# Redesigning an antibody Fv against a plant phosphotransfer protein

The target is a histidine-containing phosphotransfer protein from Malvaceae. Every structure and every binding effect described here is computed, and none of it should be read as an experimental result.

Target sequence: MAASSSREALNRELMDIIRSMEQEGMVDFHFRMVHGMKETNGPYFFASLLPTFCRDSAETFRYLASALGQTVLNYHNLVELSIKIKGSASSIGACRMADACDAVQRAAERREDKESLVTALNAAKQVFVGVQEKMNTLVQLERRIISRETAGP

Starting antibody, HC then LC: VH: EVKLVESGGDLVKPGGSLKLSCAASGFSFDFNFMSWVRQTPDKRLEWVATISNIGNKTYYPDSVKGRFTISRDNAKNTLYLQMSSLKSEDTAMYYCARINLRGEYGMDYWGQGTTVTVSS VL: DIELTQSPSSLTVTAGEKVTMSCKSSQSLYKPLLDVELLTWYQQKPGQPPKLLIYWASNRASGVPDRFTGSGSGRDFTLTISSVQAEDLAVYYCQNFDVSLITFGAGTKLELK

Predicted structure:
Amino acid sequence: MAASSSREALNRELMDIIRSMEQEGMVDFHFRMVHGMKETNGPYFFASLLPTFCRDSAETFRYLASALGQTVLNYHNLVELSIKIKGSASSIGACRMADACDAVQRAAERREDKESLVTALNAAKQVFVGVQEKMNTLVQLERRIISRETAGP
Amino acid sequence: EVKLVESGGDLVKPGGSLKLSCAASGFSFDFNFMSWVRQTPDKRLEWVATISNIGNKTYYPDSVKGRFTISRDNAKNTLYLQMSSLKSEDTAMYYCARINLRGEYGMDYWGQGTTVTVSS
Amino acid sequence: DIELTQSPSSLTVTAGEKVTMSCKSSQSLYKPLLDVELLTWYQQKPGQPPKLLIYWASNRASGVPDRFTGSGSGRDFTLTISSVQAEDLAVYYCQNFDVSLITFGAGTKLELK
């Protein structure tokens, strides 16, 4: 009678969000593979991985913004930071974010001006904010699912 | 145009070592997982190794684990297979394959292969 | 370990005939958390590397003619060629496409009379 957040209902909601993220091109099939790794890495794998990814990504974006705030740009540093966040995004299946970070990397490799790099960075940051919002929701759902699976004393 | 070119195949004696290379072009190499697959003389296909797009995860079947090492240099768009403790059953045509995870989920491009022969 | 058994080992047919070949897995290839069948088909023509034909059991890769149809689920999969053409002379391999553990069937060789 009251709305129930049963384990099955929560799993359906979680999978619906992942499918929605795939349909809009935010993530690729690798993201679904990462979620499936909880079968071999334990039930908390997904719920711990996503917050770590988001925290590390936010930190790297802050370093990129700081580097673009310098009077003289260090293009080598910009390339290195962009590769780091692109690699992280690719590893988890955040394909739109990886593509946006690749654009920052390529702009830095071509030694484009600050305005162009800031534009590319802002585009990548907007994609990251969208990914982060979805990942935060998935983490909350996953934790609720785990609590139903381990419901006991 | 996606292109994968293997090289380094040779005749080696049992117990020997060999390093294969695969030069990639025509796509963003650092977005793709890559694999080595071998075809034995009886035409059977055997998976040998897989490496993630950034190189932080590798996978091997038990038959080659501990003897073969897959690696990549994304700056050079090159995939490698280091083989050691070679056995006669390692004799095969070795293919480099691109793994597609973004649409057509499979090994969507293969090279022409390089031949490894392990014989006394 | 997942074993894939393909049958028959070879087929000889006349052009225009319908051909059906089987791939049977020792374990279900359906992955609930992935919501797909991890069964892939490859075509290898003489002197060429394998070419991706079907992914996720039933999806044709780009450029694959409509006469190729993949079907099945769980442990039992089928590749059908509705009207065999001369260029279809090849060996057909099924594959369990799990990036952490990839296995191939032994193949079905298609020959023309």
């Amino acid at each position: 009678m009251a709305a129930s957040s049963s384990r099955e209902a929560l799993n359906r909601e979680l999978m619906d969000i992942i499918r929605s993220m795939e349909q809009e091109g935010m993530v690729d099939f690798h993201f679904r593979m990462v979620h499936g790794m909880k079968e071999t890495n334990g039930p908390y794998f997904f719920a711990s991985l996503l917050p770590t990814f988001c925290r590390d990504s936010a930190e790297t974006f802050r370093y990129l913004a700081s580097a673009l705030g310098q009077t003289v740009l260090n293009y080598h540093n910009l390339v290195e930071l962009s590769i780091k966040i692109k690699g992280s995004a690719s590893s988890i299946g955040a394909c739109r974010m990886a593509d946006a970070c690749d654009a920052v990397q390529r702009a830095a490799e071509r030694r484009e001006d600050k305005e162009s790099l800031v534009t590319a960075l802002n585009a990548a940051k907007q994609v990251f904010v969208g990914v982060q919002e979805k990942m935060n929701t998935l983490v909350q759902l996953e934790r609720r699912i785990i609590s139903r699976e381990t419901a006991g004393p | 145009e996606v292109k994968l070119v293997e090289s380094g195949g040779d005749l080696v004696k049992p117990g020997g070592s060999l390093k294969l290379s695969c030069a990639a072009s025509g796509f963003s190499f650092d977005f793709n997982f890559m694999s080595w697959v071998r075809q034995t003389p009886d035409k059977r296909l055997e998976w040998v190794a897989t490496i993630s797009n950034i190189g932080n995860k590798t996978y091997y079947p038990d038959s080659v684990k501990g003897r073969f090492t897959i690696s990549r240099d994304n700056a050079k768009n090159t995939l490698y297979l280091q083989m050691s403790s070679l056995k006669s059953e390692d004799t095969a045509m070795y293919y480099c394959a691109r793994i597609n995870l973004r649409g057509e989920y499979g090994m969507d491009y293969w090279g022409q292969g390089t031949t490894v022969t392990v014989s006394s | 370990d997942i074993e894939l058994t393909q049958s028959p080992s070879s087929l000889t047919v006349t052009a225009g005939e319908k051909v059906t070949m089987s791939c049977k897995s020792s374990q279900s290839l359906y992955k609930p958390l992935l919501d797909v069948e991890l069964l892939t088909w490859y075509q290898q023509k003489p002197g060429q590397p394998p070419k991706l034909l079907i992914y996720w059991a039933s999806n044709r890769a780009s450029g694959v003619p409509d006469r190729f149809t993949g079907s099945g689920s769980g442990r039992d999969f089928t590749l059908t060629i509705s009207s065999v053409q001369a260029e279809d002379l090849a060996v057909y391999y099924c594959q369990n496409f799990d990036v952490s553990l990839i296995t191939f069937g032994a193949g079905t060789k298609l020959e023309l009379k």

## Trial 1: HC L101→I with LC V36→Y

The predicted outcome of HC L101→I/LC V36→Y for engagement of the target is a loss, so the starting antibody remains the best design so far. Residues are numbered sequentially along each chain, which puts L101 in CDR-H3 and V36 in CDR-L1. Neither the parent nor the variant is placed on the target with enough confidence to list contacts, so any explanation has to come from the side chains alone. L101→I only moves a branch within a greasy side chain, whereas V36→Y swaps a compact residue for a large aromatic one with a hydroxyl. The added bulk may be the costlier change, but the pair cannot settle it.

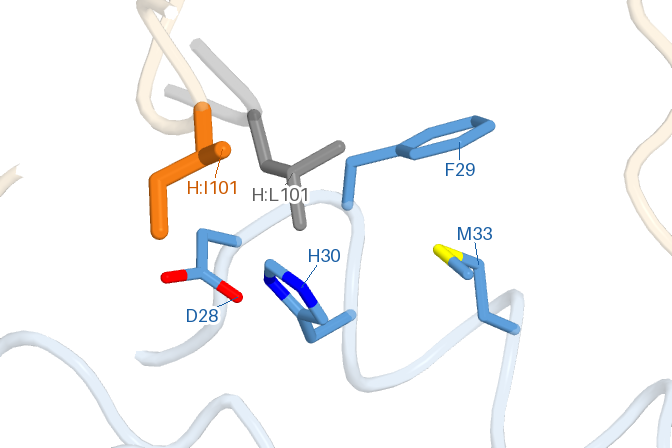
Close-up of HC L101→I, with the old side chain in gray, the new one in orange and target residues D28, F29, H30 and M33 in blue. Dashes in these pictures mark polar contacts in a single prediction; the text follows the consensus of the predictions, so the two can differ.

## Trial 2: HC N53→F with LC D35→Y

Introduce HC N53→F/LC D35→Y and what you get is, by prediction, no real shift in binding. The variant is not carried forward. N53 sits in CDR-H2 and D35 in CDR-L1. The parent still has no dependable pose, but in the variant F53 is modeled against target residues R19, E22 and R32, while Y35 finds no lasting partner on the target. A phenyl ring can lie against the aliphatic parts of such residues, yet it cannot answer their charges, which may be why the new contact brings no predicted gain.

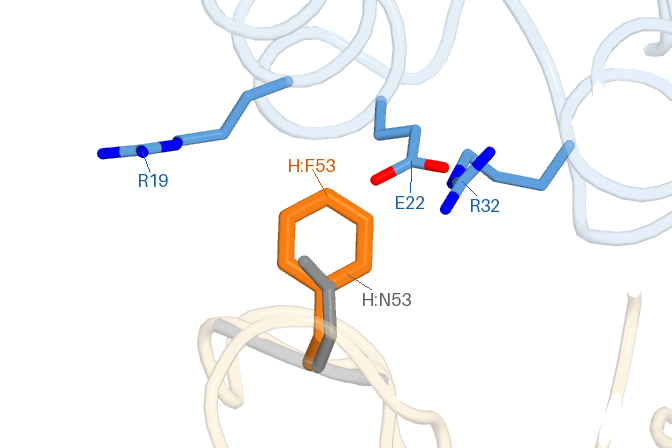
Close-up of HC N53→F, with the old binder laid onto the new pose and target residues R19, E22 and R32 drawn.

## Trial 3: HC I54→K with LC L33→I

When HC I54→K/LC L33→I is modeled, the complex with the target is predicted to be destabilized, and the substitutions are dropped. I54 is in CDR-H2, next to N53, and L33 is in CDR-L1. No trustworthy contacts exist before or after. Of the two, I54→K is the more drastic, since it replaces a hydrophobic side chain with a long, positively charged one; L33→I keeps both size and greasiness. The lysine is therefore the likelier culprit, though this is inference from chemistry and not from a seen contact.

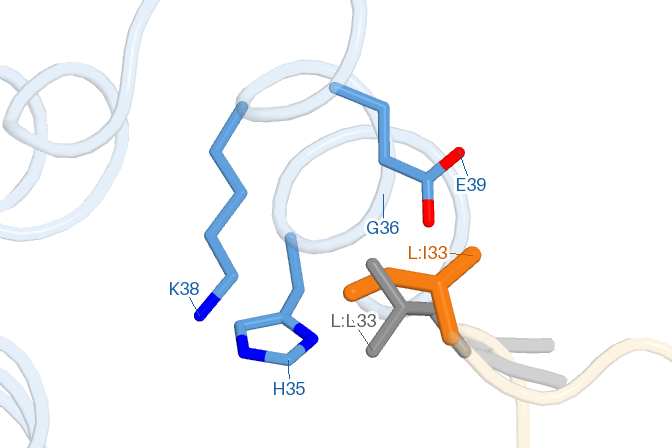
Close-up of LC L33→I, with target residues H35, G36, K38 and E39 drawn.

## Trial 4: HC I54→Q with HC R102→N

Carrying HC I54→Q/R102→N, the complex with the target is predicted to be less stable than the best design so far, which stays as it was. The first substitution again makes position 54 in CDR-H2 polar, this time without a charge. The second, in CDR-H3, trades a long cationic side chain for a short neutral one. With no reliable pose on either side of the change, the loss could come from the missing hydrophobic group, the missing positive charge, or both.

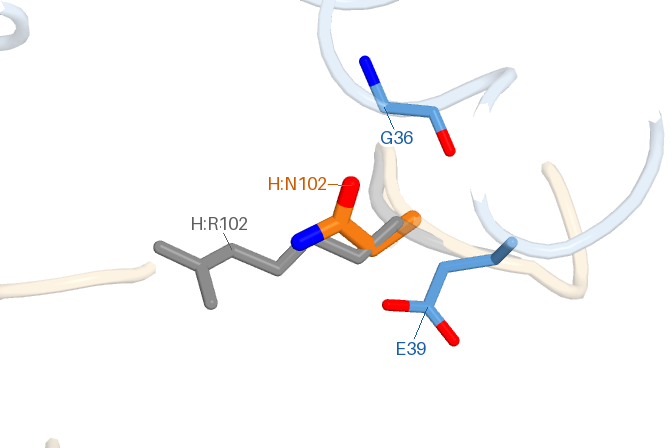
Close-up of HC R102→N, with the old binder laid onto the new pose and target residues G36 and E39 drawn.

## Trial 5: HC N53→H

The predicted outcome of HC N53→H for engagement of the target is a loss, and N53 is retained. This is a single substitution, so the effect belongs to position 53 in CDR-H2 alone. Histidine is bulkier than asparagine and presents its polar groups differently. Size by itself is a poor explanation, because the still larger phenylalanine, tried alongside LC D35→Y, was predicted to be neutral. No confident contacts are available to say more.

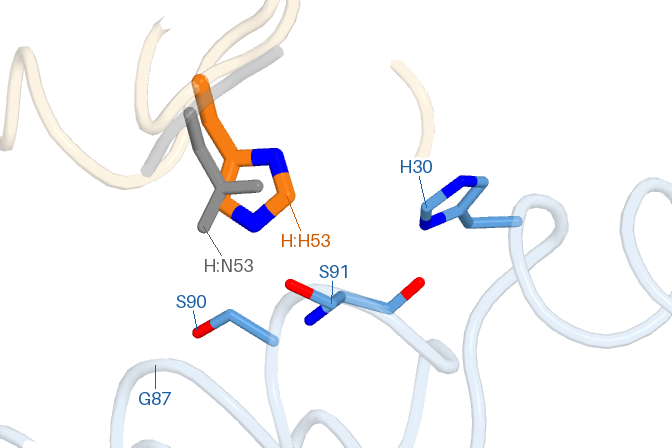
Close-up of HC N53→H, with target residues H30, G87, S90 and S91 drawn.

## Trial 6: HC D30→W with HC R102→V

Introduce HC D30→W/R102→V and what you get is a predicted decline in binding; neither substitution is kept. D30 lies in CDR-H1 and R102 in CDR-H3. Together the changes strip out one negative and one positive charge and put hydrophobic side chains in their place, one of them very large. Neither model gives a pose firm enough to show what either charge was doing, but the result is in keeping with a useful role for the arginine, which also fared poorly as asparagine.

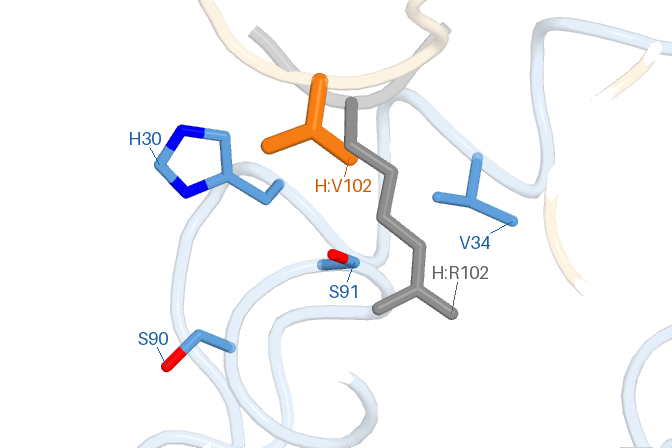
Close-up of HC R102→V, with the old binder laid onto the new pose and target residues H30, V34, S90 and S91 drawn.

## Trial 7: HC R102→N with LC L34→Y

When HC R102→N/LC L34→Y is modeled, the complex with the target is predicted to be destabilized, and the best design so far is unchanged. R102→N removes the CDR-H3 positive charge again, now with a different partner. That partner, L34→Y in CDR-L1, exchanges a medium-sized aliphatic side chain for a larger aromatic with a polar end. Loss of the arginine's charge is a plausible shared thread with the earlier trials at 102, but the contacts remain unresolved and the tyrosine may contribute.

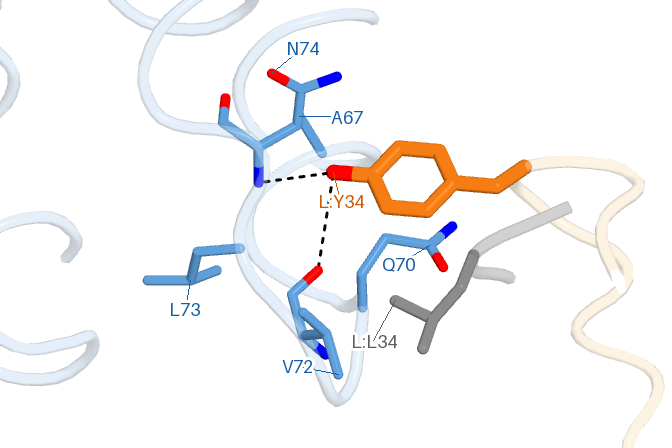
Close-up of LC L34→Y, with the old binder laid onto the new pose and target residues A67, Q70, V72, L73 and N74 drawn.

## Trial 8: HC R102→L with LC D35→Q

Carrying HC R102→L/LC D35→Q, the complex with the target is predicted to be less stable than the best design so far, so both positions revert. Leucine gives CDR-H3 a fair-sized hydrophobic side chain where the arginine was, and glutamine removes the negative charge of D35 in CDR-L1. Asparagine, valine and leucine at HC 102 now all sit in variants predicted to be worse. What they share is the absence of a positive charge, although each came with a second substitution and no dependable pose.

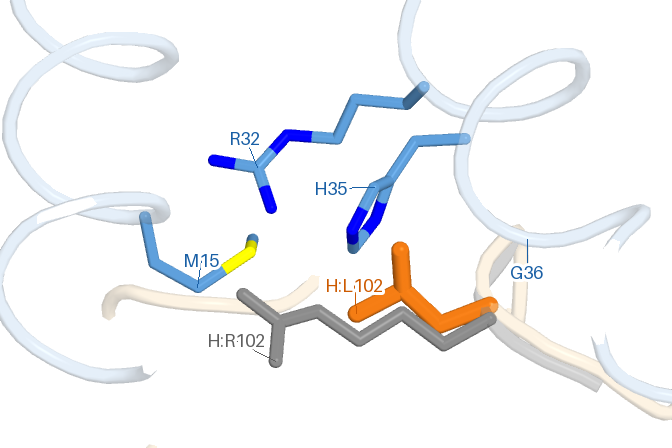
Close-up of HC R102→L, with the old binder laid onto the new pose and target residues M15, R32, H35 and G36 drawn.

## Trial 9: HC I54→Y with LC L33→F

The predicted outcome of HC I54→Y/LC L33→F for engagement of the target is a loss, and the starting antibody still leads. Both substitutions replace an aliphatic side chain with an aromatic one, in CDR-H2 and CDR-L1 respectively. The tyrosine may simply be too big or too polar for position 54, where lysine and glutamine also appeared in losing pairs. The model offers no firm contacts to test that, and the phenylalanine cannot be judged separately.

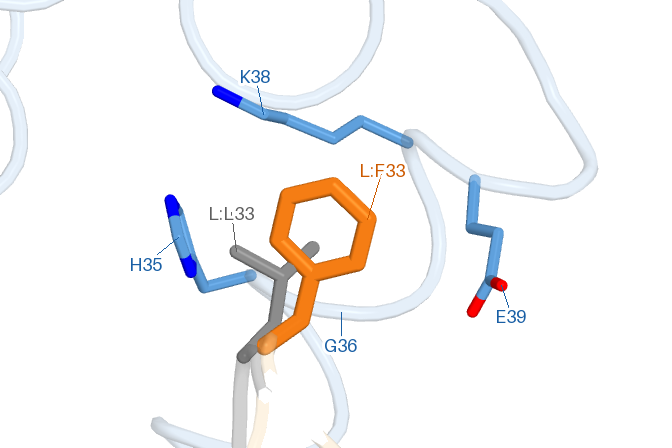
Close-up of LC L33→F, with target residues H35, G36, K38 and E39 drawn.

## Trial 10: HC F31→L with LC L33→Y

Introduce HC F31→L/LC L33→Y and what you get is a predicted improvement in binding. Both substitutions are carried forward. The parent's contacts were unresolved, but the variant is placed with more confidence: L31 in CDR-H1 rests against target K86, and Y33 in CDR-L1 lies against target H35. A tyrosine ring is well suited to stacking or packing with a histidine, and leucine can cover the aliphatic part of a lysine. Which substitution matters more is unknown, since they were made together.

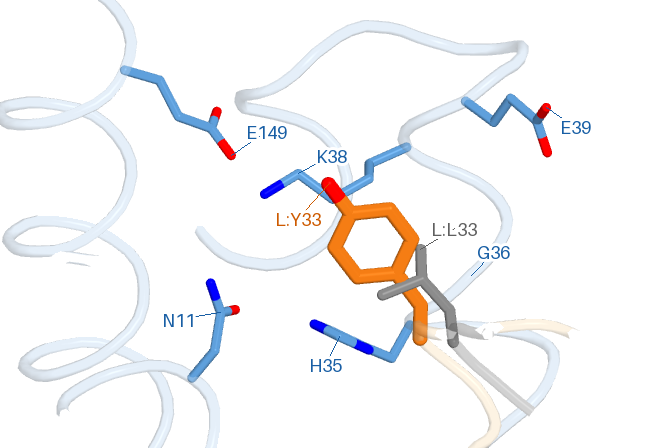
Close-up of LC L33→Y, with target residues N11, H35, G36, K38, E39 and E149 drawn.

## Trial 11: LC K31→S with LC L34→V

When LC K31→S/L34→V is modeled, the complex with the target is predicted to be stabilized, and this becomes the best design so far. Both residues are in CDR-L1. K31 had no lasting contact, whereas S31 hydrogen-bonds to target E39. V34 keeps what L34 had: packing against target F29, R32 and M33, and a hydrogen bond from its backbone to R32. Nearby, the backbones of P32 and Y33 gain hydrogen bonds to target N11 and H35, and Y33 also touches N11, while LC V99 loses its contact with target M33. The extra polar contacts may outweigh that loss, but the credit stays shared.

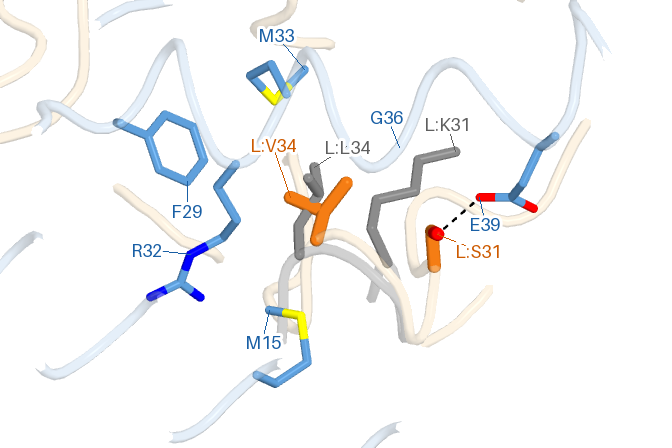
Close-up of LC L34→V and K31→S, with target residues M15, F29, R32, M33, G36 and E39 drawn.

## Trial 12: HC Y59→S with LC V36→T

Carrying HC Y59→S/LC V36→T, the complex with the target is predicted to be far less stable than the best design so far, and neither change is kept. Y59, in CDR-H2, had no lasting target contact in the parent. V36, in CDR-L1, packed against target F29. The variant loses its confident pose altogether. Threonine is close to valine in size but more polar, so a weaker hydrophobic contact with F29 is one likely cause; the loss of a whole tyrosine ring could be another.

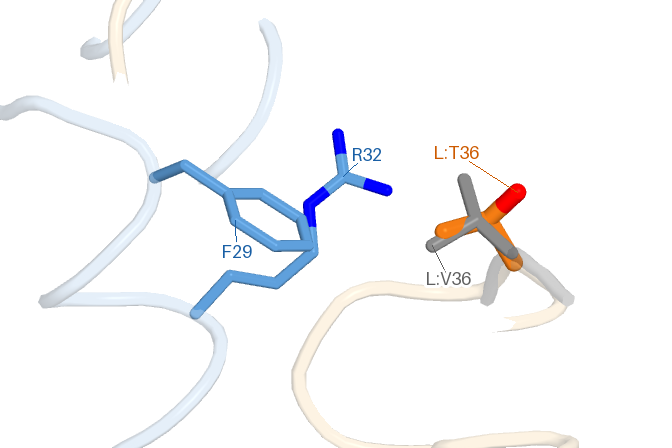
Close-up of LC V36→T, with the variant laid onto the earlier design's pose and target residues F29 and R32 drawn.

## Trial 13: HC K57→L

The predicted outcome of HC K57→L for engagement of the target is an improvement, and the substitution joins the best design so far. K57, in CDR-H2, had no steady partner; L57 packs against target F45, a natural match of greasy surfaces. The antibody also shifts on the target. N53 gives up its hydrogen bond to target S90, bonds instead to the backbone of G87 and touches S91, which I54 now contacts too. HC D30 loses a salt bridge with target R106 but also escapes the nearby like charge of target D102. As a lone substitution, K57→L can be credited with the whole predicted gain.

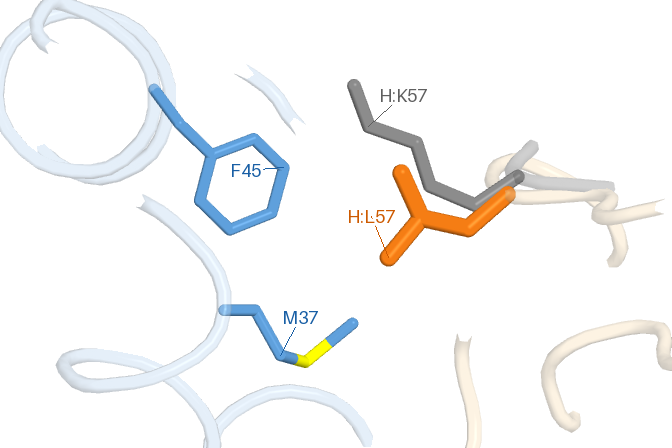
Close-up of HC K57→L, with the old binder laid onto the new pose and target residues M37 and F45 drawn.

## Trial 14: HC G55→E with HC G103→P

Introduce HC G55→E/G103→P and what you get is a steep predicted decline in binding, so both glycines stay. G55 is in CDR-H2 and G103 in CDR-H3, and neither touched the target steadily. The variant no longer has a trustworthy pose. Lost contacts at these two residues therefore cannot explain the result. A plausible reason is loop shape: glycine is unusually flexible, and proline is unusually rigid.

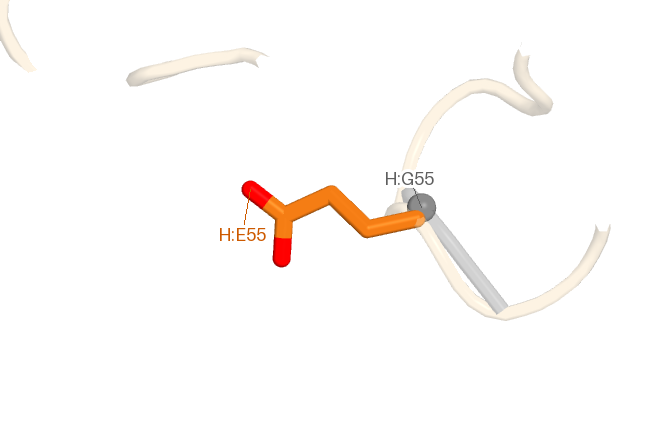
Close-up of HC G55→E, with the variant laid onto the earlier design's pose and no target residue close enough to be drawn.

## Trial 15: HC S28→T with LC D35→E

When HC S28→T/LC D35→E is modeled, the complex with the target is predicted to be destabilized, and the best design so far stands. S28, in CDR-H1, has no lasting contact as either residue. D35, in CDR-L1, had none, but the longer E35 reaches target R19 and R32 in salt bridges, and the Y33 backbone gains a hydrogen bond to R32. Against that, HC Y59 loses both its packing and its hydrogen bond with target N41. That loss may offset the new charge pairing, a reminder that an added salt bridge does not guarantee a better predicted complex.

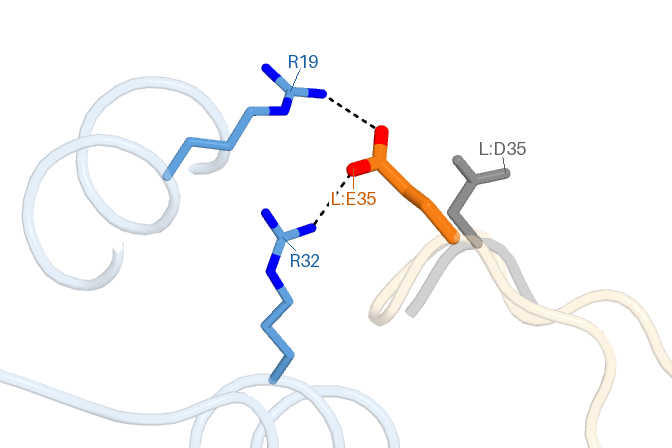
Close-up of LC D35→E, with target residues R19 and R32 drawn.

## Trial 16: HC Y105→F with LC L101→S

Carrying HC Y105→F/LC L101→S, the complex with the target is predicted to be less stable than the best design so far, and the variant is set aside. In CDR-H3, F105 keeps the contact with target M33 that Y105 made, losing only the hydroxyl. In CDR-L3, LC L101 touches nothing steadily, either before or after. The one listed loss is the backbone hydrogen bond from LC V34 to target R32. That may contribute, but the contacts do not show how these substitutions cause it.

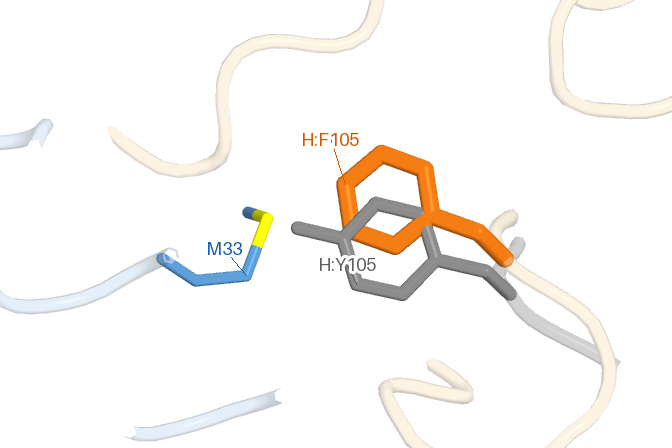
Close-up of HC Y105→F, with target residue M33 drawn.

## Trial 17: HC F33→I

The predicted outcome of HC F33→I for engagement of the target is a large loss, and F33 is kept. This CDR-H1 residue packs against target H30 in the parent; with isoleucine, the confident pose disappears. Isoleucine is still hydrophobic, so greasiness alone does not seem to be enough. The likely difference is the broad aromatic ring, which suits a histidine neighbor. No other substitution shares the blame.

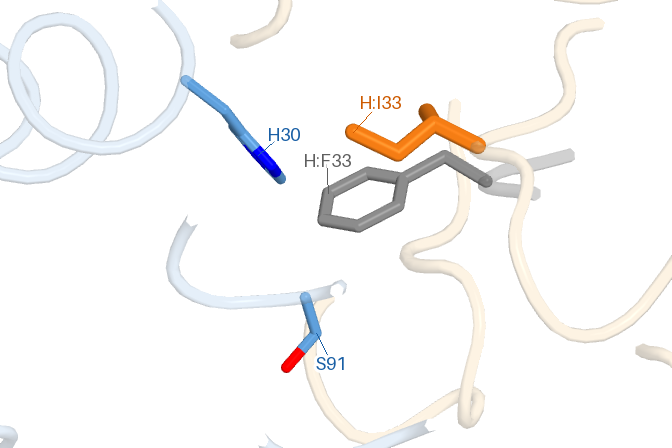
Close-up of HC F33→I, with target residues H30 and S91 drawn.

## The overall best design

The best design overall is the one reached in trial 13, carrying HC F31→L/K57→L and LC K31→S/L33→Y/L34→V. It is predicted to bind far better than the starting antibody, through an interface modeled with moderate confidence.

Final antibody, HC then LC: VH: EVKLVESGGDLVKPGGSLKLSCAASGFSFDLNFMSWVRQTPDKRLEWVATISNIGNLTYYPDSVKGRFTISRDNAKNTLYLQMSSLKSEDTAMYYCARINLRGEYGMDYWGQGTTVTVSS VL: DIELTQSPSSLTVTAGEKVTMSCKSSQSLYSPYVDVELLTWYQQKPGQPPKLLIYWASNRASGVPDRFTGSGSGRDFTLTISSVQAEDLAVYYCQNFDVSLITFGAGTKLELK

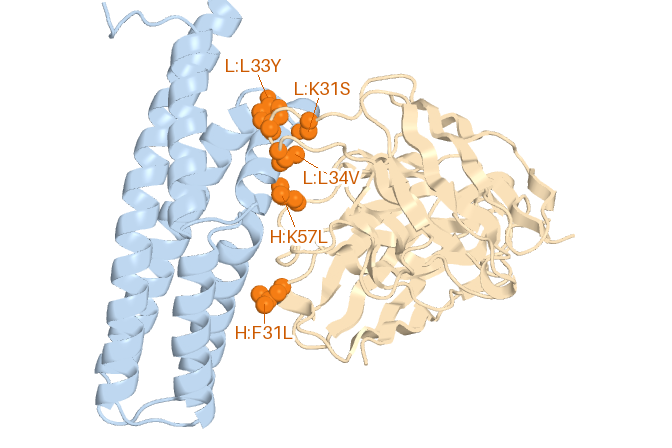
The whole final complex, with the target in pale blue, the binder in pale orange and the side chains that differ from the start as orange spheres.

## What this target wants from a binder

The predictions favor a hydrophobic and aromatic core with a few well-placed polar groups. On HC, F33 should remain aromatic against target H30, the clearest lesson because it was tested alone. Position 57 favors leucine, which meets target F45, over lysine. I54 sits against G87 and S91 and seems best left compact and hydrophobic: lysine, glutamine and tyrosine all lost, though always in pairs. N53 suits its hydrogen bond to the G87 backbone; histidine alone was worse, and phenylalanine in a pair brought nothing.

R102 forms a salt bridge with target D28 in the final model, and every uncharged replacement tried there lost, again with partners. Keeping a positive charge is the cautious choice. Y59, which meets M37 and N41, and Y105, on M33, also look worth keeping, with less certainty.

On LC, Y33 reaches H35, G36, K38 and E39, combining an aromatic face with a hydrogen bond to E39. V34 and V36 offer modest hydrophobic side chains to F29, and tyrosine at either position appeared only in losing pairs. S31 came in with a winning pair, but its bond to E39 is absent from the final contacts, so its value is unclear.

What to avoid, on these predictions, is polarity or excess bulk at the greasy positions, loss of the charge at R102, and replacement of both loop glycines, G55 and G103, together. D35 is best left alone: none of its replacements came with a gain, even the one that formed new salt bridges.